Student: What is the target?

Tutor: It is succinate dehydrogenase assembly factor 2 from Geminicoccus. The site lies across several helices and adjoining loops, mixing greasy patches with charged side chains.

Student: The target sequence is: MTETTEDRKKRLFYQSHHRGQVENDILLGRFARRHLDSFDDQALDALERLLGEADVDIWAWVTDMQPLPARHDNEVFALLRAEANRKA

The starting design, a 94-residue minibinder, is: MSEIDKLIKEILEKVKKGELSDEELFEAGKKLDRKLVEYELKGDEENANKVLFALAKIKMSSPKAFEIGYKASREVIKEAKEKGVEPFPYVYSN

Structure prediction before any mutation:
């Protein structure tokens, strides 16, 4: 494997904001801009797993319309939910 | 109550009551997406987040609502590009 941590962060940042819907691209893009640089390898793994899910499922979990699966019950998802609920 | 709060409340109440046709839902989705782009460009995260959550509620109300919202979102991105406005400026600059 030749991907550096910096290249991984660039790839995950790109993946976060190229999902093809305005609100998802903005939410996940803003989330990645705010937090991605501070993520360690474990957080990057968690983010990569989350980005593998369908947009409809991510939104169902963020809005509490469906329960969050245990596989995503981690600090990365908590930060994403906080990002969606920021009031200033 | 702010202008965007009133708009969101009106749309969400109609969605909950099933009072919007597909075309009305499409237009409402576009209106909210345009506001979202506007707030992001201004750096108004508080109002942008209000619109994000509202769009999520609308899209999750049914599979049809999700499909309509997806089409509305693509239309708004197209409109912004035709005007030379980048709808995700901070995302592309990083």
């Amino acid at each position: 494997m030749t991907e550096t941590t910096e290249d991984r962060k660039k790839r995950l940042f790109y993946q976060s904001h190229h999902r093809g819907q305005v609100e998802n691209d903005i939410l996940l893009g803003r989330f990645a801009r705010r937090h991605l640089d501070s993520f360690d390898d474990q957080a990057l793994d968690a983010l990569e797993r989350l980005l593998g899910e369908a947009d409809v499922d991510i939104w169902a979990w963020v809005t509490d319309m469906q329960p969050l699966p245990a596989r995503h019950d981690n600090e990365v998802f908590a930060l994403l939910r906080a990002e969606a609920n920021r009031k200033a | 109550m702010s202008e965007i709060d009133k708009l969101i409340k009106e749309i969400l109440e109609k969605v909950k009551k099933g009072e919007l046709s597909d075309e009305e839902l499409f237009e409402a989705g576009k209106k909210l997406d345009r506001k979202l782009v506007e707030y992001e460009l201004k750096g108004d995260e508080e109002n942008a987040n209000k619109v994000l959550f509202a769009l999520a509620k609308i899209k999750m109300s049914s599979p049809k609502a999700f499909e309509i919202g997806y089409k509305a979102s693509r239309e708004v991105i197209k409109e912004a590009k035709e005007k030379g406005v980048e709808p995700f400026p901070y995302v592309y600059s990083n």

How is each edit to the binder judged?

Tutor: All structures and effects here are computed, with nothing measured in a lab. Each step is compared with the baseline, the best design so far.

Student: We begin with p.Asp33Leu and p.Ala56Met. Binder Asp33 lies against target Val22, near the like-charged Glu23, and Ala56 touches target Trp59.

Tutor: Predicted binding is much stronger, and both edits enter the baseline. Met56 reaches the target's Glu23 as well as Trp59, and binder Lys59 and Phe66 now meet that tryptophan too. Leu33 only grazes Val22. Better filling and relief of charge repulsion are both plausible, but their shares are unknown.

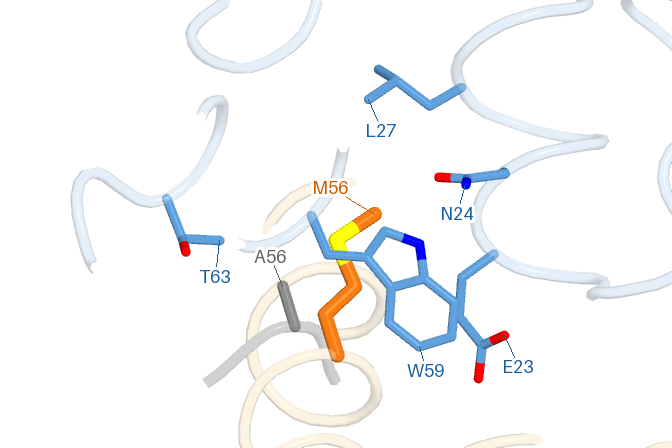
Edit p.Ala56Met near target Glu23 and Trp59, with the old side chain gray, the new one orange and target residues blue. Throughout, dashed lines are the polar contacts of just the one model drawn; the discussion ignores those that don't recur across predictions.

Student: Next come p.Phe53Ile and p.Leu55Met. Phe53 contacts target Val62, Thr63 and Ala84, while Leu55 rests on target Glu23.

Tutor: The pair is predicted to be helpful and is carried forward. Ile53 keeps only Thr63, and Met55 stays on Glu23. In the binder's tail, Tyr90 and Tyr92 gain hydrogen bonds to target Arg33 and Asp25. Perhaps the smaller side chain at 53 lets the binder settle differently.

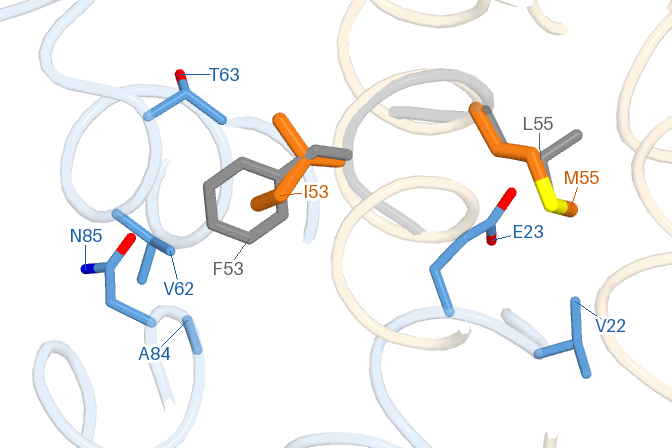
Edits p.Phe53Ile and p.Leu55Met near target Glu23, Val62, Thr63 and Ala84.

Student: What about p.Leu52Ala with p.Lys57Arg? Leu52 sits against target Glu23 and Ile26, and Lys57 brushes target Thr63 and Met65.

Tutor: The calculation strongly disfavors them. Ala52 loses Ile26, Arg57 remains marginal, and binder Lys59, Met60 and Phe66 come off target Trp59. Shortening the leucine probably removes useful hydrophobic bulk, though the arginine could contribute.

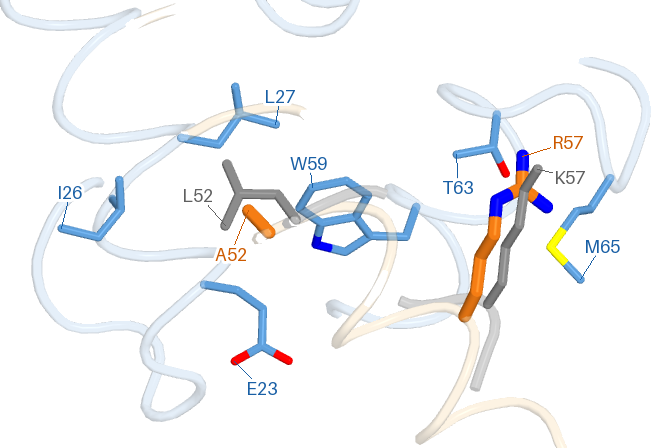
Edits p.Leu52Ala and p.Lys57Arg near target Glu23, Ile26, Thr63 and Met65.

Student: Then p.Asn49Gln. Asn49 hydrogen-bonds to target Arg30 and to the backbone of Glu83 and Ala84.

Tutor: That is predicted to be very harmful. Gln49 loses those bonds and only skims the area. The amide is the same, so the extra methylene likely puts it out of register with its partners.

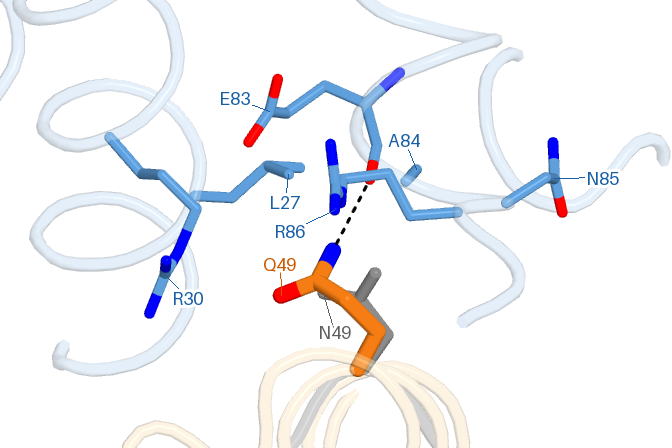
Edit p.Asn49Gln near target Arg30, Glu83 and Ala84.

Student: And p.Glu40Lys with p.Glu45Asp? Glu40 touches target Ile26 and forms a salt bridge with Arg30. Glu45 lies along Arg30 and pairs with target Arg34 and Arg86, close to the acidic Glu83.

Tutor: Predicted binding is far weaker, and the binder cannot be placed reliably enough to describe new contacts. A lysine facing Arg30 could turn attraction into repulsion, but the shorter acid at 45 may matter too.

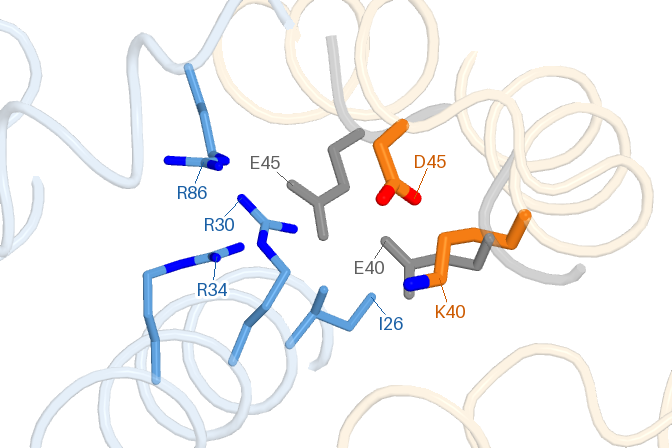
Edits p.Glu40Lys and p.Glu45Asp near target Ile26, Arg30, Arg34 and Arg86.

Student: Suppose p.Glu45Pro alone replaces that glutamate, with its bridges to target Arg34 and Arg86.

Tutor: It is predicted to be neutral, so the baseline stands. Pro45 rests against target Arg86 and Ala88. Proline is often tolerated near the start of a helix, as here, and losing the repulsion from Glu83 may offset losing the salt bridges.

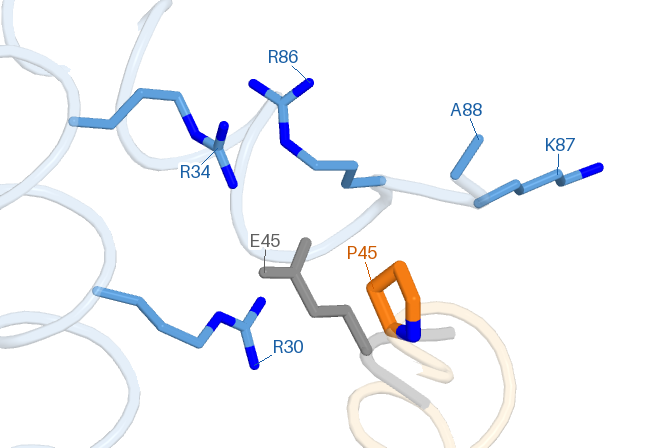
Edit p.Glu45Pro near target Arg34, Arg86 and Ala88.

Student: Now p.Glu46Leu and p.Tyr90Phe. Glu46 touches target Lys87, and Tyr90 bonds through its backbone to target Arg33.

Tutor: Together they are predicted to be deleterious. Leu46 spreads over target Arg86, Lys87 and Ala88, and Phe90 keeps the backbone bond. However, binder Asn49 loses its hold on target Ala84, which may outweigh the added contact. Neither edit can be singled out.

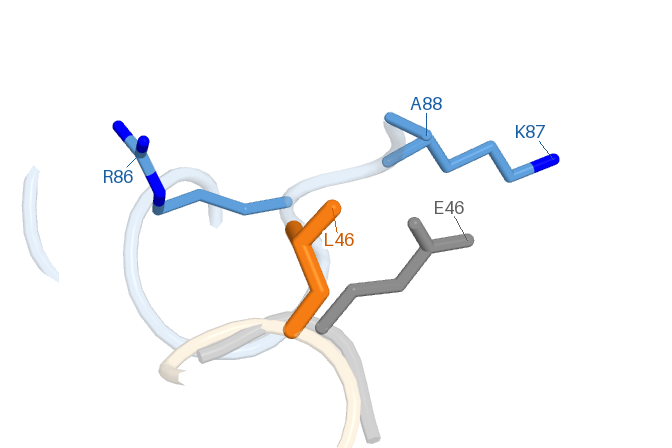
Edit p.Glu46Leu near target Arg86, Lys87 and Ala88.

Student: What does p.Lys9Glu do? Lys9, in the binder's first helix, has no lasting contact with the target.

Tutor: The calculation favors it, and it joins the baseline. Glu9 makes no lasting contact either, so the interface does not explain the gain. An effect on the binder's fold or overall charge is only a guess.

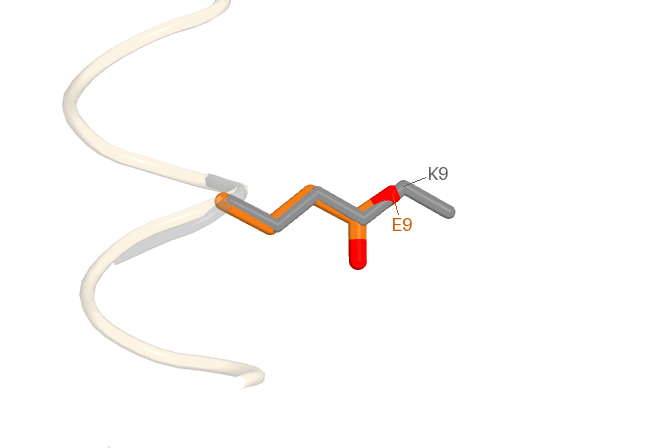
Edit p.Lys9Glu, with no target residue close enough to be drawn.

Student: Next are p.Leu36Asn and p.Met56Phe. Leu36 contacts target Ile26, and Met56 lies against target Glu23 and Trp59.

Tutor: Predicted binding drops sharply. Asn36 hardly reaches Ile26. Phe56 leaves Glu23 for target Val56 and Met65 while keeping Trp59, from which binder Lys59 and Met60 part. The rigid ring may crowd its neighbors, and a polar asparagine may cover Ile26 poorly.

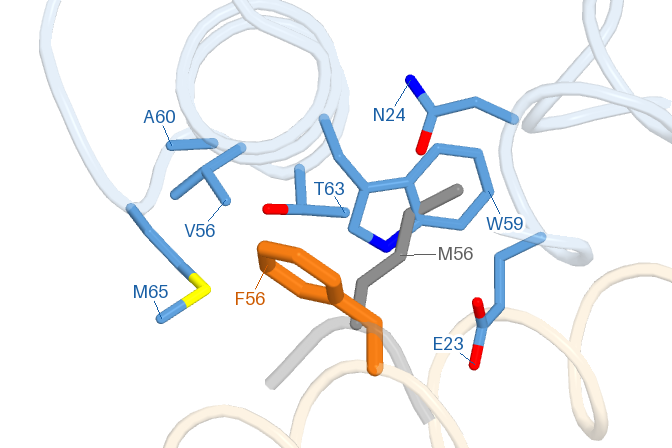
Edit p.Met56Phe near target Glu23, Val56, Trp59 and Met65.

Student: How about p.Met55Leu with p.Asn94Arg? Met55 touches target Glu23, while Asn94, at the binder's end, has no regular partner.

Tutor: They are predicted to be harmless but bring no gain, and are not kept. Leu55 still meets Glu23, and Arg94 only brushes target His18, probably too lightly to matter.

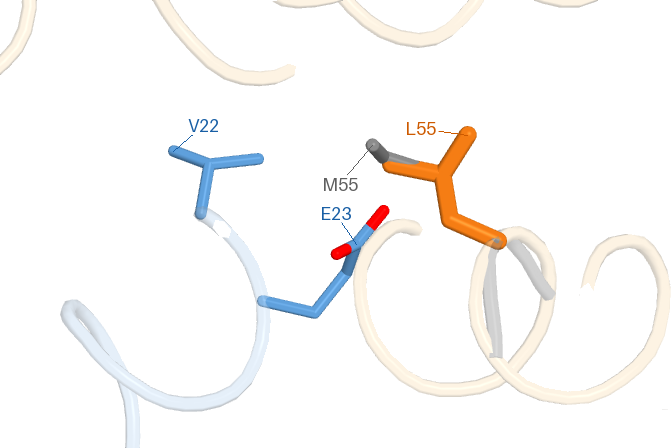
Edit p.Met55Leu near target Val22 and Glu23.

Student: And p.Met55Leu by itself, at that same contact with target Glu23?

Tutor: Predicted binding is about unchanged, so Met55 stays. Leucine keeps the contact, although some tail contacts fall away. Either side chain seems to serve, which suggests that Ile53 supplied the gain when positions 53 and 55 changed together.

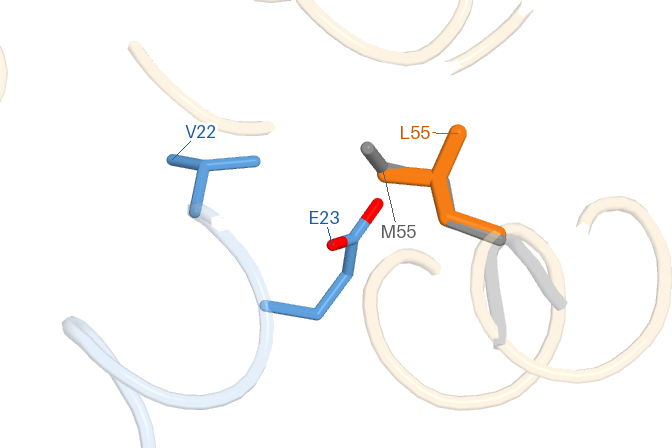
Edit p.Met55Leu alone, beside target Val22 and Glu23.

Student: Then p.Glu45Leu and p.Tyr70Arg. Glu45 has its bridges to target Arg34 and Arg86, and Tyr70 lies against target Gln21.

Tutor: This step is predicted to be strongly deleterious. Leu45 touches target Arg30, Arg86 and Ala88, while Arg70 almost loses Gln21. Since proline gave up the same bridges at no predicted cost, I suspect the missing aromatic ring, though leucine may bring its own problem.

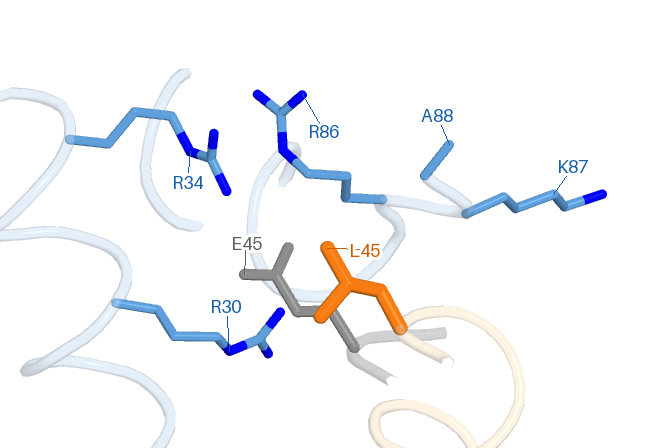
Edit p.Glu45Leu near target Arg30, Arg34, Arg86 and Ala88.

Student: What of p.Glu40Phe and p.Met60Trp? Glu40 contacts target Ile26 and pairs with Arg30. Met60 sits among target Trp59, Ala60 and Met65.

Tutor: The pair is heavily disfavored by the calculation. Phe40 keeps Ile26 but cannot form the salt bridge. Trp60 gains target Val56 and Gln66 but leaves Trp59, and binder Ile53 loses target Thr63. Lost charge pairing, excess bulk or both could be responsible.

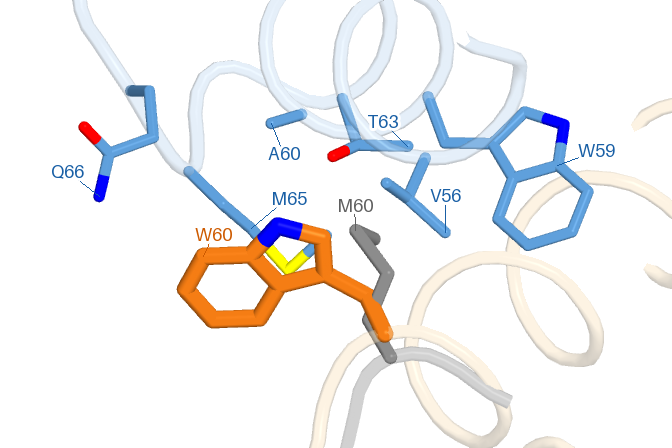
Edit p.Met60Trp near target Val56, Trp59, Met65 and Gln66.

Student: Now p.Lys59Glu and p.Met60Leu. Binder Lys59 hydrogen-bonds to target Gln21, forms a salt bridge with Glu23 and touches Trp59. Met60 contacts target Trp59, Ala60 and Met65.

Tutor: Much weaker binding is predicted. Glu59 loses both polar links and puts a negative charge beside target Glu23. Leu60 keeps the methionine's partners and adds target Val56, so the charge reversal is the likelier cause, though it is not isolated.

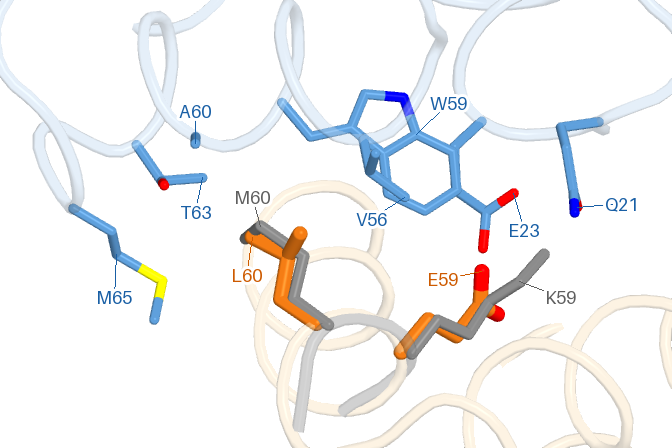
Edits p.Lys59Glu and p.Met60Leu near target Gln21, Glu23, Trp59 and Met65.

Student: Take p.Leu52Ala with p.Met56Lys. Leu52 touches target Glu23 and Ile26, and Met56 touches target Glu23 and Trp59.

Tutor: The combination is predicted to be highly harmful. Lys56 keeps those contacts and bonds to target Gln21, but Ala52 again loses Ile26 and the binder shifts position. A new hydrogen bond apparently cannot repay a smaller side chain at 52 and a charge in greasy surroundings.

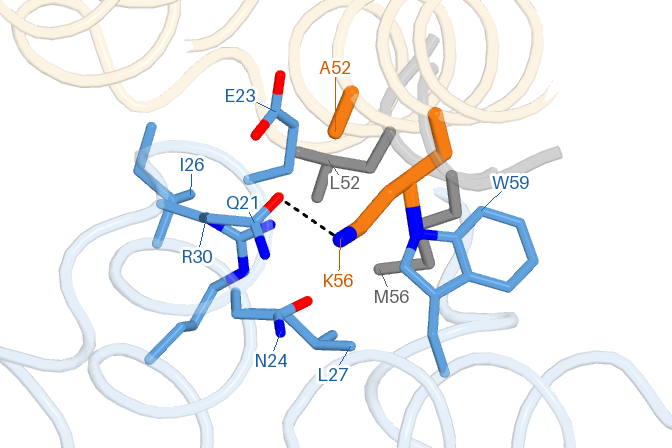
Edits p.Leu52Ala and p.Met56Lys near target Gln21, Glu23, Ile26 and Trp59.

Student: And p.Met56Leu with p.Tyr70Lys? Met56 rests on target Glu23 and Trp59, and Tyr70 on target Gln21.

Tutor: The calculation disfavors these by a wide margin. Both new residues keep the old partners, so the contacts explain little. Leucine's branching may fit less well, or position 70 may need its ring, as the arginine variant also hinted.

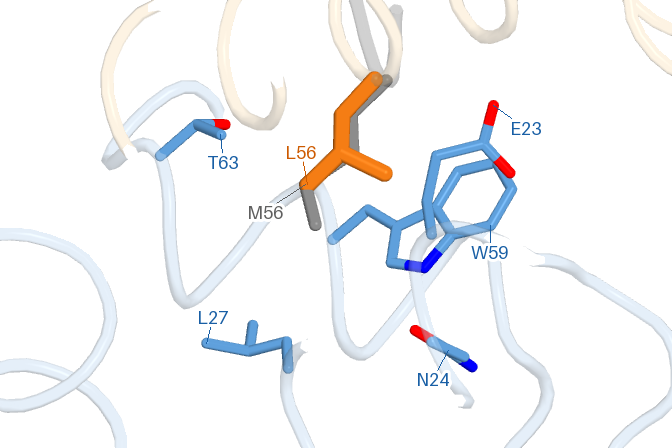
Edit p.Met56Leu near target Glu23 and Trp59.

Student: Which design comes out best?

Tutor: It is the one carrying p.Lys9Glu, p.Asp33Leu, p.Phe53Ile, p.Leu55Met and p.Ala56Met. Its interface is modelled with confidence, and its predicted binding is far stronger than the starting design's. Its sequence is: MSEIDKLIEEILEKVKKGELSDEELFEAGKKLLRKLVEYELKGDEENANKVLIAMMKIKMSSPKAFEIGYKASREVIKEAKEKGVEPFPYVYSN

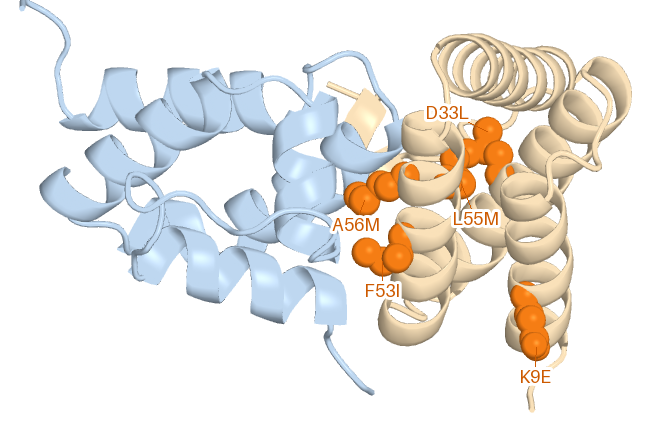
The whole final complex, with the target pale blue, the binder pale orange and side chains that differ from the start as orange spheres.

Student: So what does this target want from a binder?

Tutor: The predictions favor a third helix that carries most of the interface. On it they favor Asn49 bonding to target Arg30 and the backbone of Glu83 and Ala84, and Lys59 facing target Gln21 and Glu23. They also favor Leu52 against target Ile26, a compact Ile53 against Thr63, and flexible methionines at 56 and 60 around the target's Trp59.

Outside that helix, the favored design has Leu36 on target Ile26, Glu40 paired with Arg30, Tyr70 on Gln21, an uncharged residue at 33 and, for unclear reasons, Glu9. Position 55 accepts leucine or methionine, and 45 accepts glutamate or proline.

The clearest thing to avoid is lengthening Asn49 to glutamine. From paired edits, and so less certainly, the predictions also argue against shrinking Leu52, large rings at 56 or 60, basic residues at 70, and like charges facing the target's Glu23 or Arg30.